Binder variants against a DUF7832 domain protein

The target is a DUF7832 domain-containing protein from Neisseriaceae.

Target sequence: MYDNIRFHLDEEYPEGLPSENAATHIGMYWIWAAQTGLANPVWQTAPESAEDFANMLKGRTSGRRFLLKHMDGALTPDDFTEQGRQFTSYYYDDEEDGYGAFLEDYVRTLDTPSLGGFYHVPNTPETYKRLKPVFQAAFEQWKNNLESPVGEQP

Starting binder: SPSREELKKVYKRDYIYFFENAKPEDLKEFRETAFEFKKYMQEYKRLVKEGKYEEAEKVHEKAKKLYHRKIELIAKYFPEDAELLFQYARALGF

Co-folded model of the target and the binder:
């Protein structure tokens, strides 16, 4: 399991903040991964999720909404293609040889302290527009490293 | 003893806290350390694939020291969790 809303809903979670705010960052990654072809094809074909998945891909509904409705608030390896698992393990989760840069990119790109904290990020298309090129750049860099042993750049 | 999942919860919370509150110099050191860690892990994987297990282990020890340094930087900002953060590192093989 790469992430789950329940990991964030602990006694340190801000009082009075809606619980779904704990899943905003998860949903932002999910919609990007889905739009990039990294989501398991089953989401497109299963009758209970297919229409919602198509609407999410078109930007009509958020990744957070899909995550909470269809995925029990969790990102798991089974939610992805093989390439999706490899990249998500590398970028989102630091359990293997990965950099684990997703959380840093999220905080830096959005300047979450200026919003009142990590869980105060608005679940909006505007937020996603800021994050999408950052996730895409990380993905492209990761793919290039697989094809060539490169020197590196901070 | 805490489960890997429980250690992961602590890790995610403390990472978030670090990225939001760390001084610029500590963030810079963290990025540089993480970048070097990635280099050694790529070398480690190459050596293992080539069957060079003794050389791979020497490279992994360098990666382990860098991983521990990342944890030290995070723990600077959440010192009560330092022991749990190193337990998570060990659960990952570092």
């Amino acid at each position: 399991m790469y992430d789950n809303i329940r990991f964030h809903l602990d006694e340190e979670y801000p009082e009075g903040l809606p619980s779904e705010n704990a899943a905003t960052h998860i949903g932002m990654y999910w919609i990007w991964a889905a739009q990039t072809g990294l989501a398991n094809p089953v989401w497109q074909t299963a009758p209970e999720s297919a229409e919602d998945f198509a609407n999410m891909l078109k930007g009509r509904t958020s990744g957070r909404r899909f995550l909470l409705k269809h995925m029990d608030g969790a990102l798991t390896p089974d939610d992805f293609t093989e390439q999706g698992r490899q990249f998500t393990s590398y970028y989102y989760d630091d359990e293997e040889d990965g950099y684990g840069a997703f959380l840093e990119d999220y905080v830096r790109t959005l300047d979450t302290p200026s919003l009142g904290g990590f869980y105060h990020v608005p679940n909006t298309p505007e937020t996603y527009k800021r994050l999408k090129p950052v996730f895409q750049a990380a993905f492209e860099q990761w793919k290039n490293n697989l094809e060539s042993p490169v020197g590196e750049q901070p | 003893s805490p489960s890997r999942e429980e250690l992961k919860k602590v890790y995610k919370r403390d990472y978030i806290y670090f990225f939001e509150n760390a001084k610029p110099e500590d963030l810079k050191e963290f990025r540089e350390t993480a970048f070097e860690f990635k280099k050694y892990m790529q070398e480690y994987k190459r050596l293992v694939k080539e069957g060079k297990y003794e050389e791979a282990e020497k490279v992994h020890e360098k990666a382990k020291k860098l991983y521990h340094r990342k944890i030290e930087l995070i723990a600077k900002y959440f010192p009560e969790d330092a022991e749990l953060l190193f337990q998570y590192a060990r659960a990952l093989g570092f």

Every outcome here is a prediction from a modeled interface, with neither structures nor binding measured.

Y67M, in the binder's third helix, is predicted to make it neither tighter nor looser than the starting design. Y67 has no steady contact with the target, and methionine only grazes target G98. Little is lost or gained, and the starting design remains the best so far.

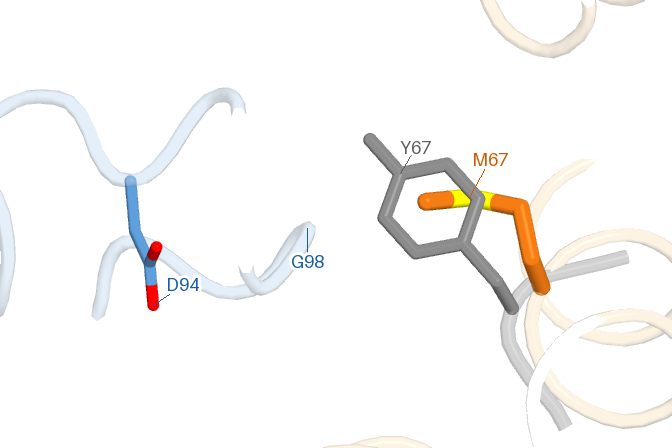
Y67M near target D94 and G98, with the old side chain gray, the new one orange and target residues blue. Dashes in these pictures mark polar contacts in a single prediction; the description keeps to bonds found in a majority of the models.

With R31L in place in helix 2, predicted binding falls. Arginine lies against target E104 and forms a salt bridge with it, despite the like charge of target R108 nearby. Leucine touches target Y99 instead, which apparently cannot make up for the lost charge pair. The binder keeps R31.

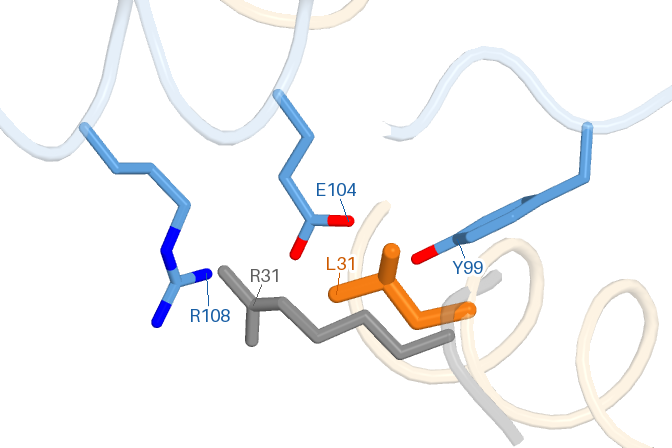
R31L with target Y99, E104 and R108.

The I16F variant, edited in helix 1, is predicted to be a far worse binder than the best design so far. Isoleucine rests against target L103 and F118. Phenylalanine also reaches target H8 and H25, but the binder shifts, and its E5 and K9 lose contact with target F7. The ring is probably too bulky for this site, and the edit is dropped.

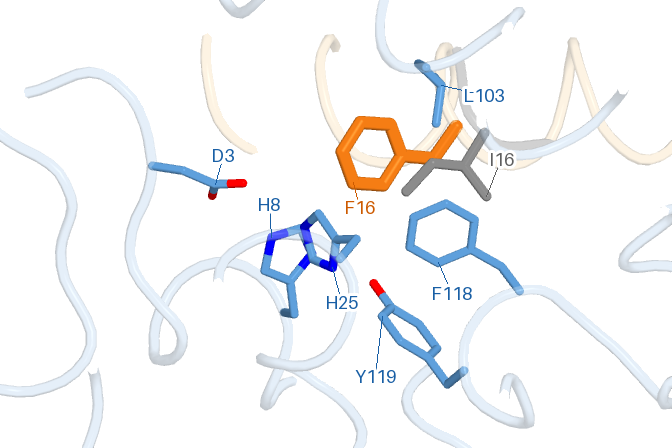
I16F among target H8, H25, L103 and F118.

The expected effect of E20R, also in helix 1, is that binding gets much weaker. Glutamate fits against target V107, P113, G117 and F118, and hydrogen-bonds to T112 and the F118 backbone. Arginine is longer, positive and unable to accept those bonds, which may explain the loss, but the variant cannot be placed reliably on the target, so its contacts are unknown. E20 stays.

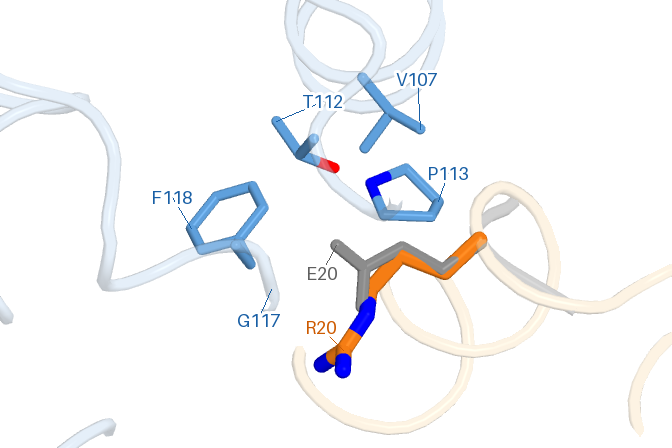
E20R laid onto the earlier design's pose, with target V107, T112, P113 and F118.

The I16W variant's predicted grip on the target is far looser than that of the best design so far. Tryptophan retains isoleucine's contacts with target L103 and F118 and adds H8. Yet the binder moves again, and its E20 loses contact with target P113. Touching more residues need not mean fitting better, and isoleucine is retained.

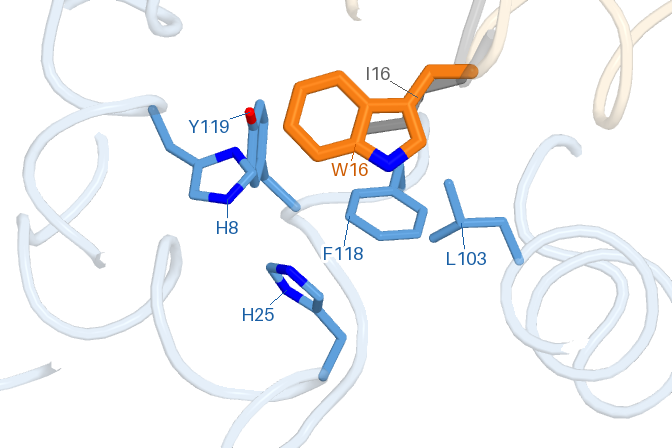
I16W among target H8, H25, L103 and F118.

Introduced into a binder loop, F78R improves the predicted affinity. Phenylalanine has no lasting target contact, whereas arginine forms a salt bridge with target E12. Binder R13 also gains a bridge to target D10, and binder F94 meets target E96. A positive charge seems well suited to the target's acidic D10 to E12 stretch. This variant becomes the best design so far.

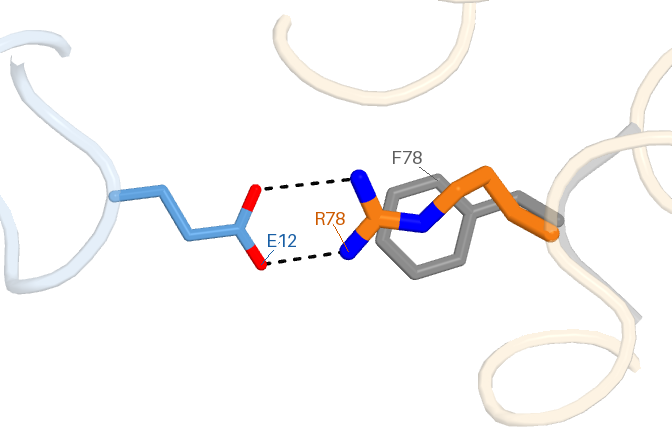
F78R beside target E12.

E5Y, early in helix 1, is expected to leave the binder neither tighter nor looser than the best design so far. Both side chains lie against target F7, so the aromatic ring brings no new partner. Elsewhere, binder F94 loses touch with target E96. The edit is not carried forward.

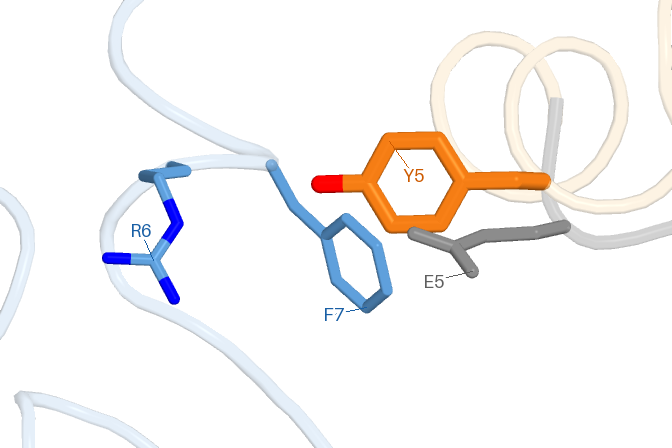
E5Y beside target R6 and F7.

With Y15L in place in helix 1, predicted binding rises. Tyrosine leans on target Y99, while the smaller leucine sits against target D94. Less bulk may let the helix settle more comfortably against this target loop, though the exchange of contacts does not itself explain the gain. Y15L joins F78R in the best design so far.

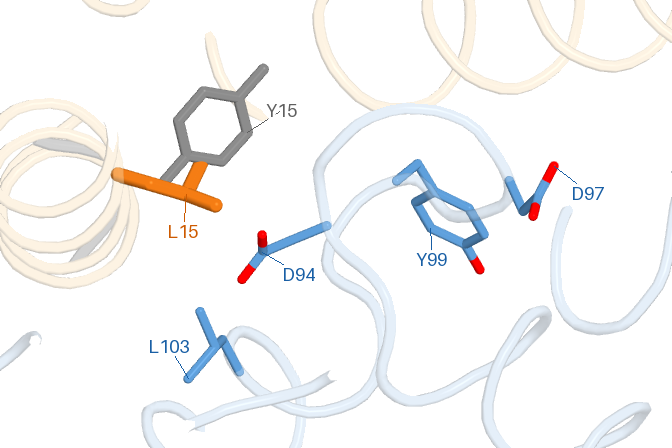
Y15L with target D94, D97, Y99 and L103.

The K9R variant, edited in helix 1, looks in the model like neither a better nor a worse binder. Arginine keeps lysine's contact with target F7 and adds a salt bridge to target D10. Binder R13 gains a bridge to target E11, while binder Y88 loses its packing against target E95. Extra charge pairs do not always pay, perhaps because charged groups must shed water to form them. K9 stays.

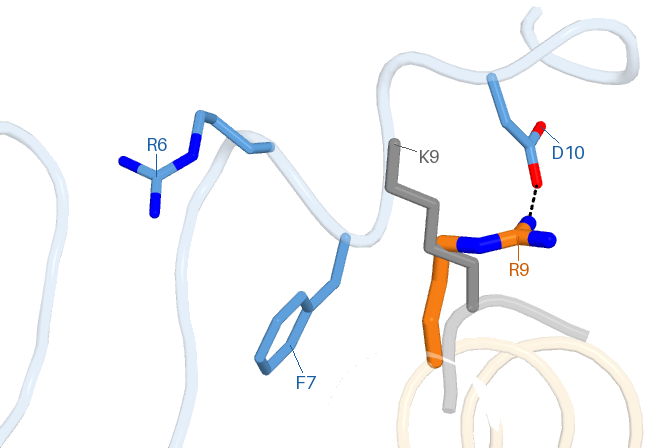
K9R with target R6, F7 and D10.

The predicted effect of I16Y is that binding gets much weaker. Tyrosine still meets target L103 and F118, and adds a contact with H8 and a hydrogen bond to H25. However, salt bridges from binder E5 to target R6 and from binder R13 to target D10 disappear. All three aromatic replacements fare badly, suggesting a size limit that a hydrogen bond cannot offset. The binder keeps I16.

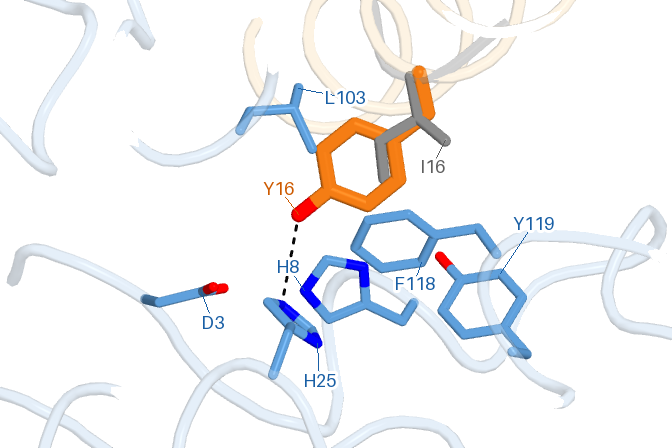
I16Y among target H8, H25, L103 and F118.

With K38A in helix 2, the variant's predicted grip is tighter than before. Lysine lies against target Y90, whereas alanine touches target Y99. Binder R31 gains a hydrogen bond to target Y99 and a salt bridge to target D105, and binder K12 trades a hydrogen bond to the target's Y2 backbone for a bridge to target E95. Removing a long side chain may let other residues engage better. K38A is carried forward in the best design so far.

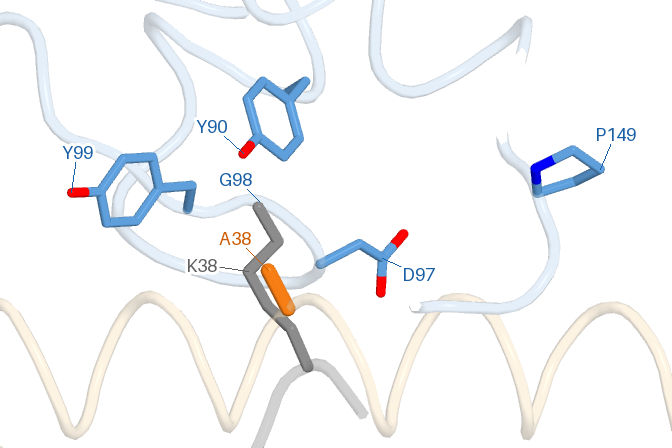
K38A with target Y90, D97, G98 and Y99.

Introduced into helix 2, K45A conserves the predicted affinity. Lysine rests against target D97 and forms a salt bridge with it, while alanine makes no consistent contact. That bridge therefore seems to contribute little, but removing it brings no benefit either, and K45 stays.

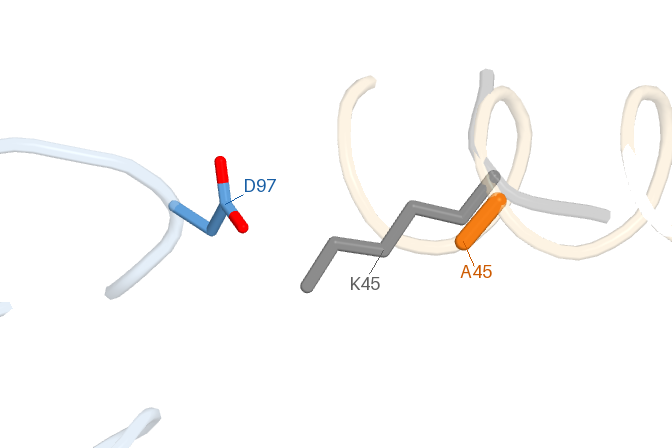
K45A beside target D97.

E20L is predicted to make the binder looser than the best design so far. Leucine preserves the contacts with target V107, P113 and F118, but loses G117 and the hydrogen bonds to T112 and the F118 backbone. New salt bridges from binder R4 and K8 do not compensate. Together with E20R, this suggests that the site needs a hydrogen-bond acceptor as well as a good fit. The edit is dropped.

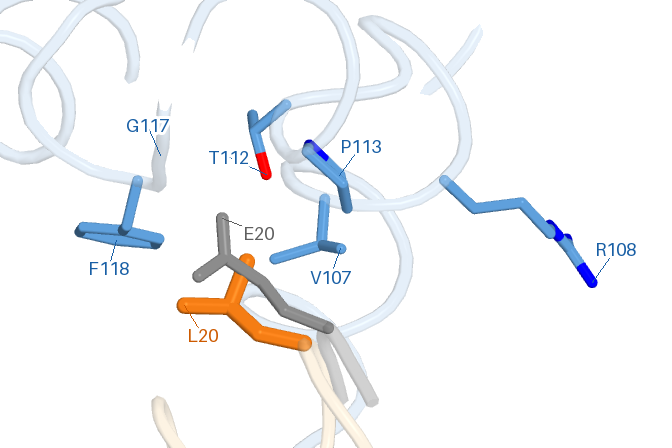
E20L with target V107, T112, P113, G117 and F118.

With L27I in place in helix 2, predicted binding stays level. Leucine only brushes target E104 and R108, and isoleucine sits more firmly against E104. Binder L15 also reaches target L103, but binder R31 loses its bonds to target Y99 and D105. These changes may cancel, and L27 stays.

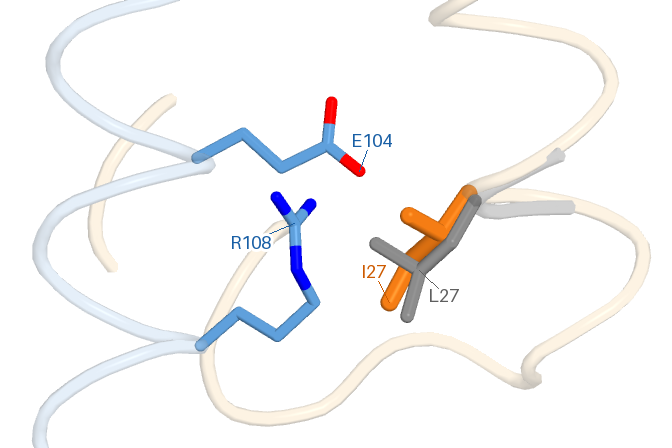
L27I beside target E104 and R108.

The F19L variant, edited in helix 1, is predicted to bind neither better nor worse than the best design so far. Like phenylalanine, leucine covers target L103, E104 and V107, and its backbone hydrogen-bonds to target R108, so the ring appears dispensable. Binder R31 again loses its bonds to target Y99 and D105, at no evident cost. The edit is not kept.

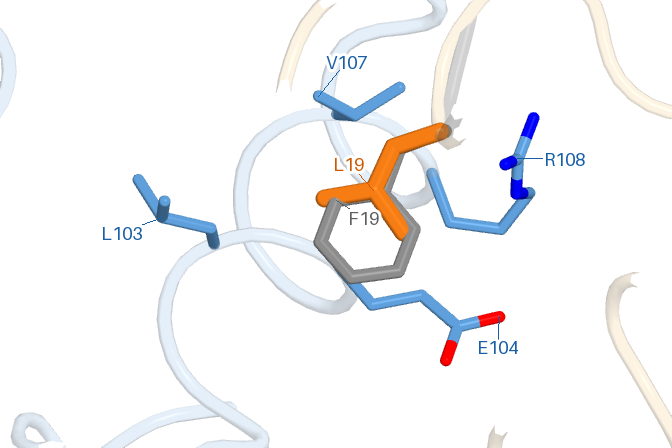
F19L with target L103, E104, V107 and R108.

The best design overall combines Y15L, K38A and F78R. It is predicted to bind far better than the starting design, and its interface is modeled with confidence.

Final binder: SPSREELKKVYKRDLIYFFENAKPEDLKEFRETAFEFAKYMQEYKRLVKEGKYEEAEKVHEKAKKLYHRKIELIAKYRPEDAELLFQYARALGF

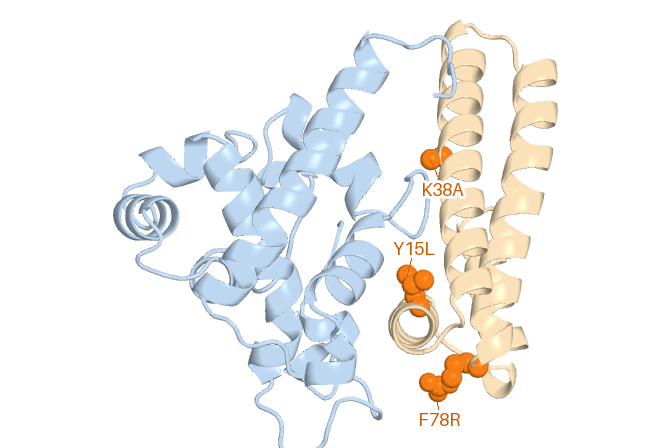
The final complex, with the target pale blue, the binder pale orange and the side chains changed by Y15L, K38A and F78R as orange spheres.

Against this target, the predictions favor a binder anchored by helix 1 near target F118. Binder position 16 is best served by a compact hydrophobic side chain such as isoleucine, and position 20 by glutamate, which accepts hydrogen bonds from target T112 and the F118 backbone. They also favor arginine at binder positions 31 and 78, facing target E104 and E12, and smaller side chains along the target's D94 to Y99 loop: leucine at binder position 15 and alanine at 38.

Binder positions 5, 9, 19, 27, 45 and 67 each tolerate the one replacement tried, even where it adds or removes a salt bridge, so the placement of charge pairs seems to matter more than their number. The changes to avoid, on these predictions, are an aromatic ring at 16, loss of the carboxylate at 20, and exchanging the arginine at 31 for a nonpolar side chain such as leucine.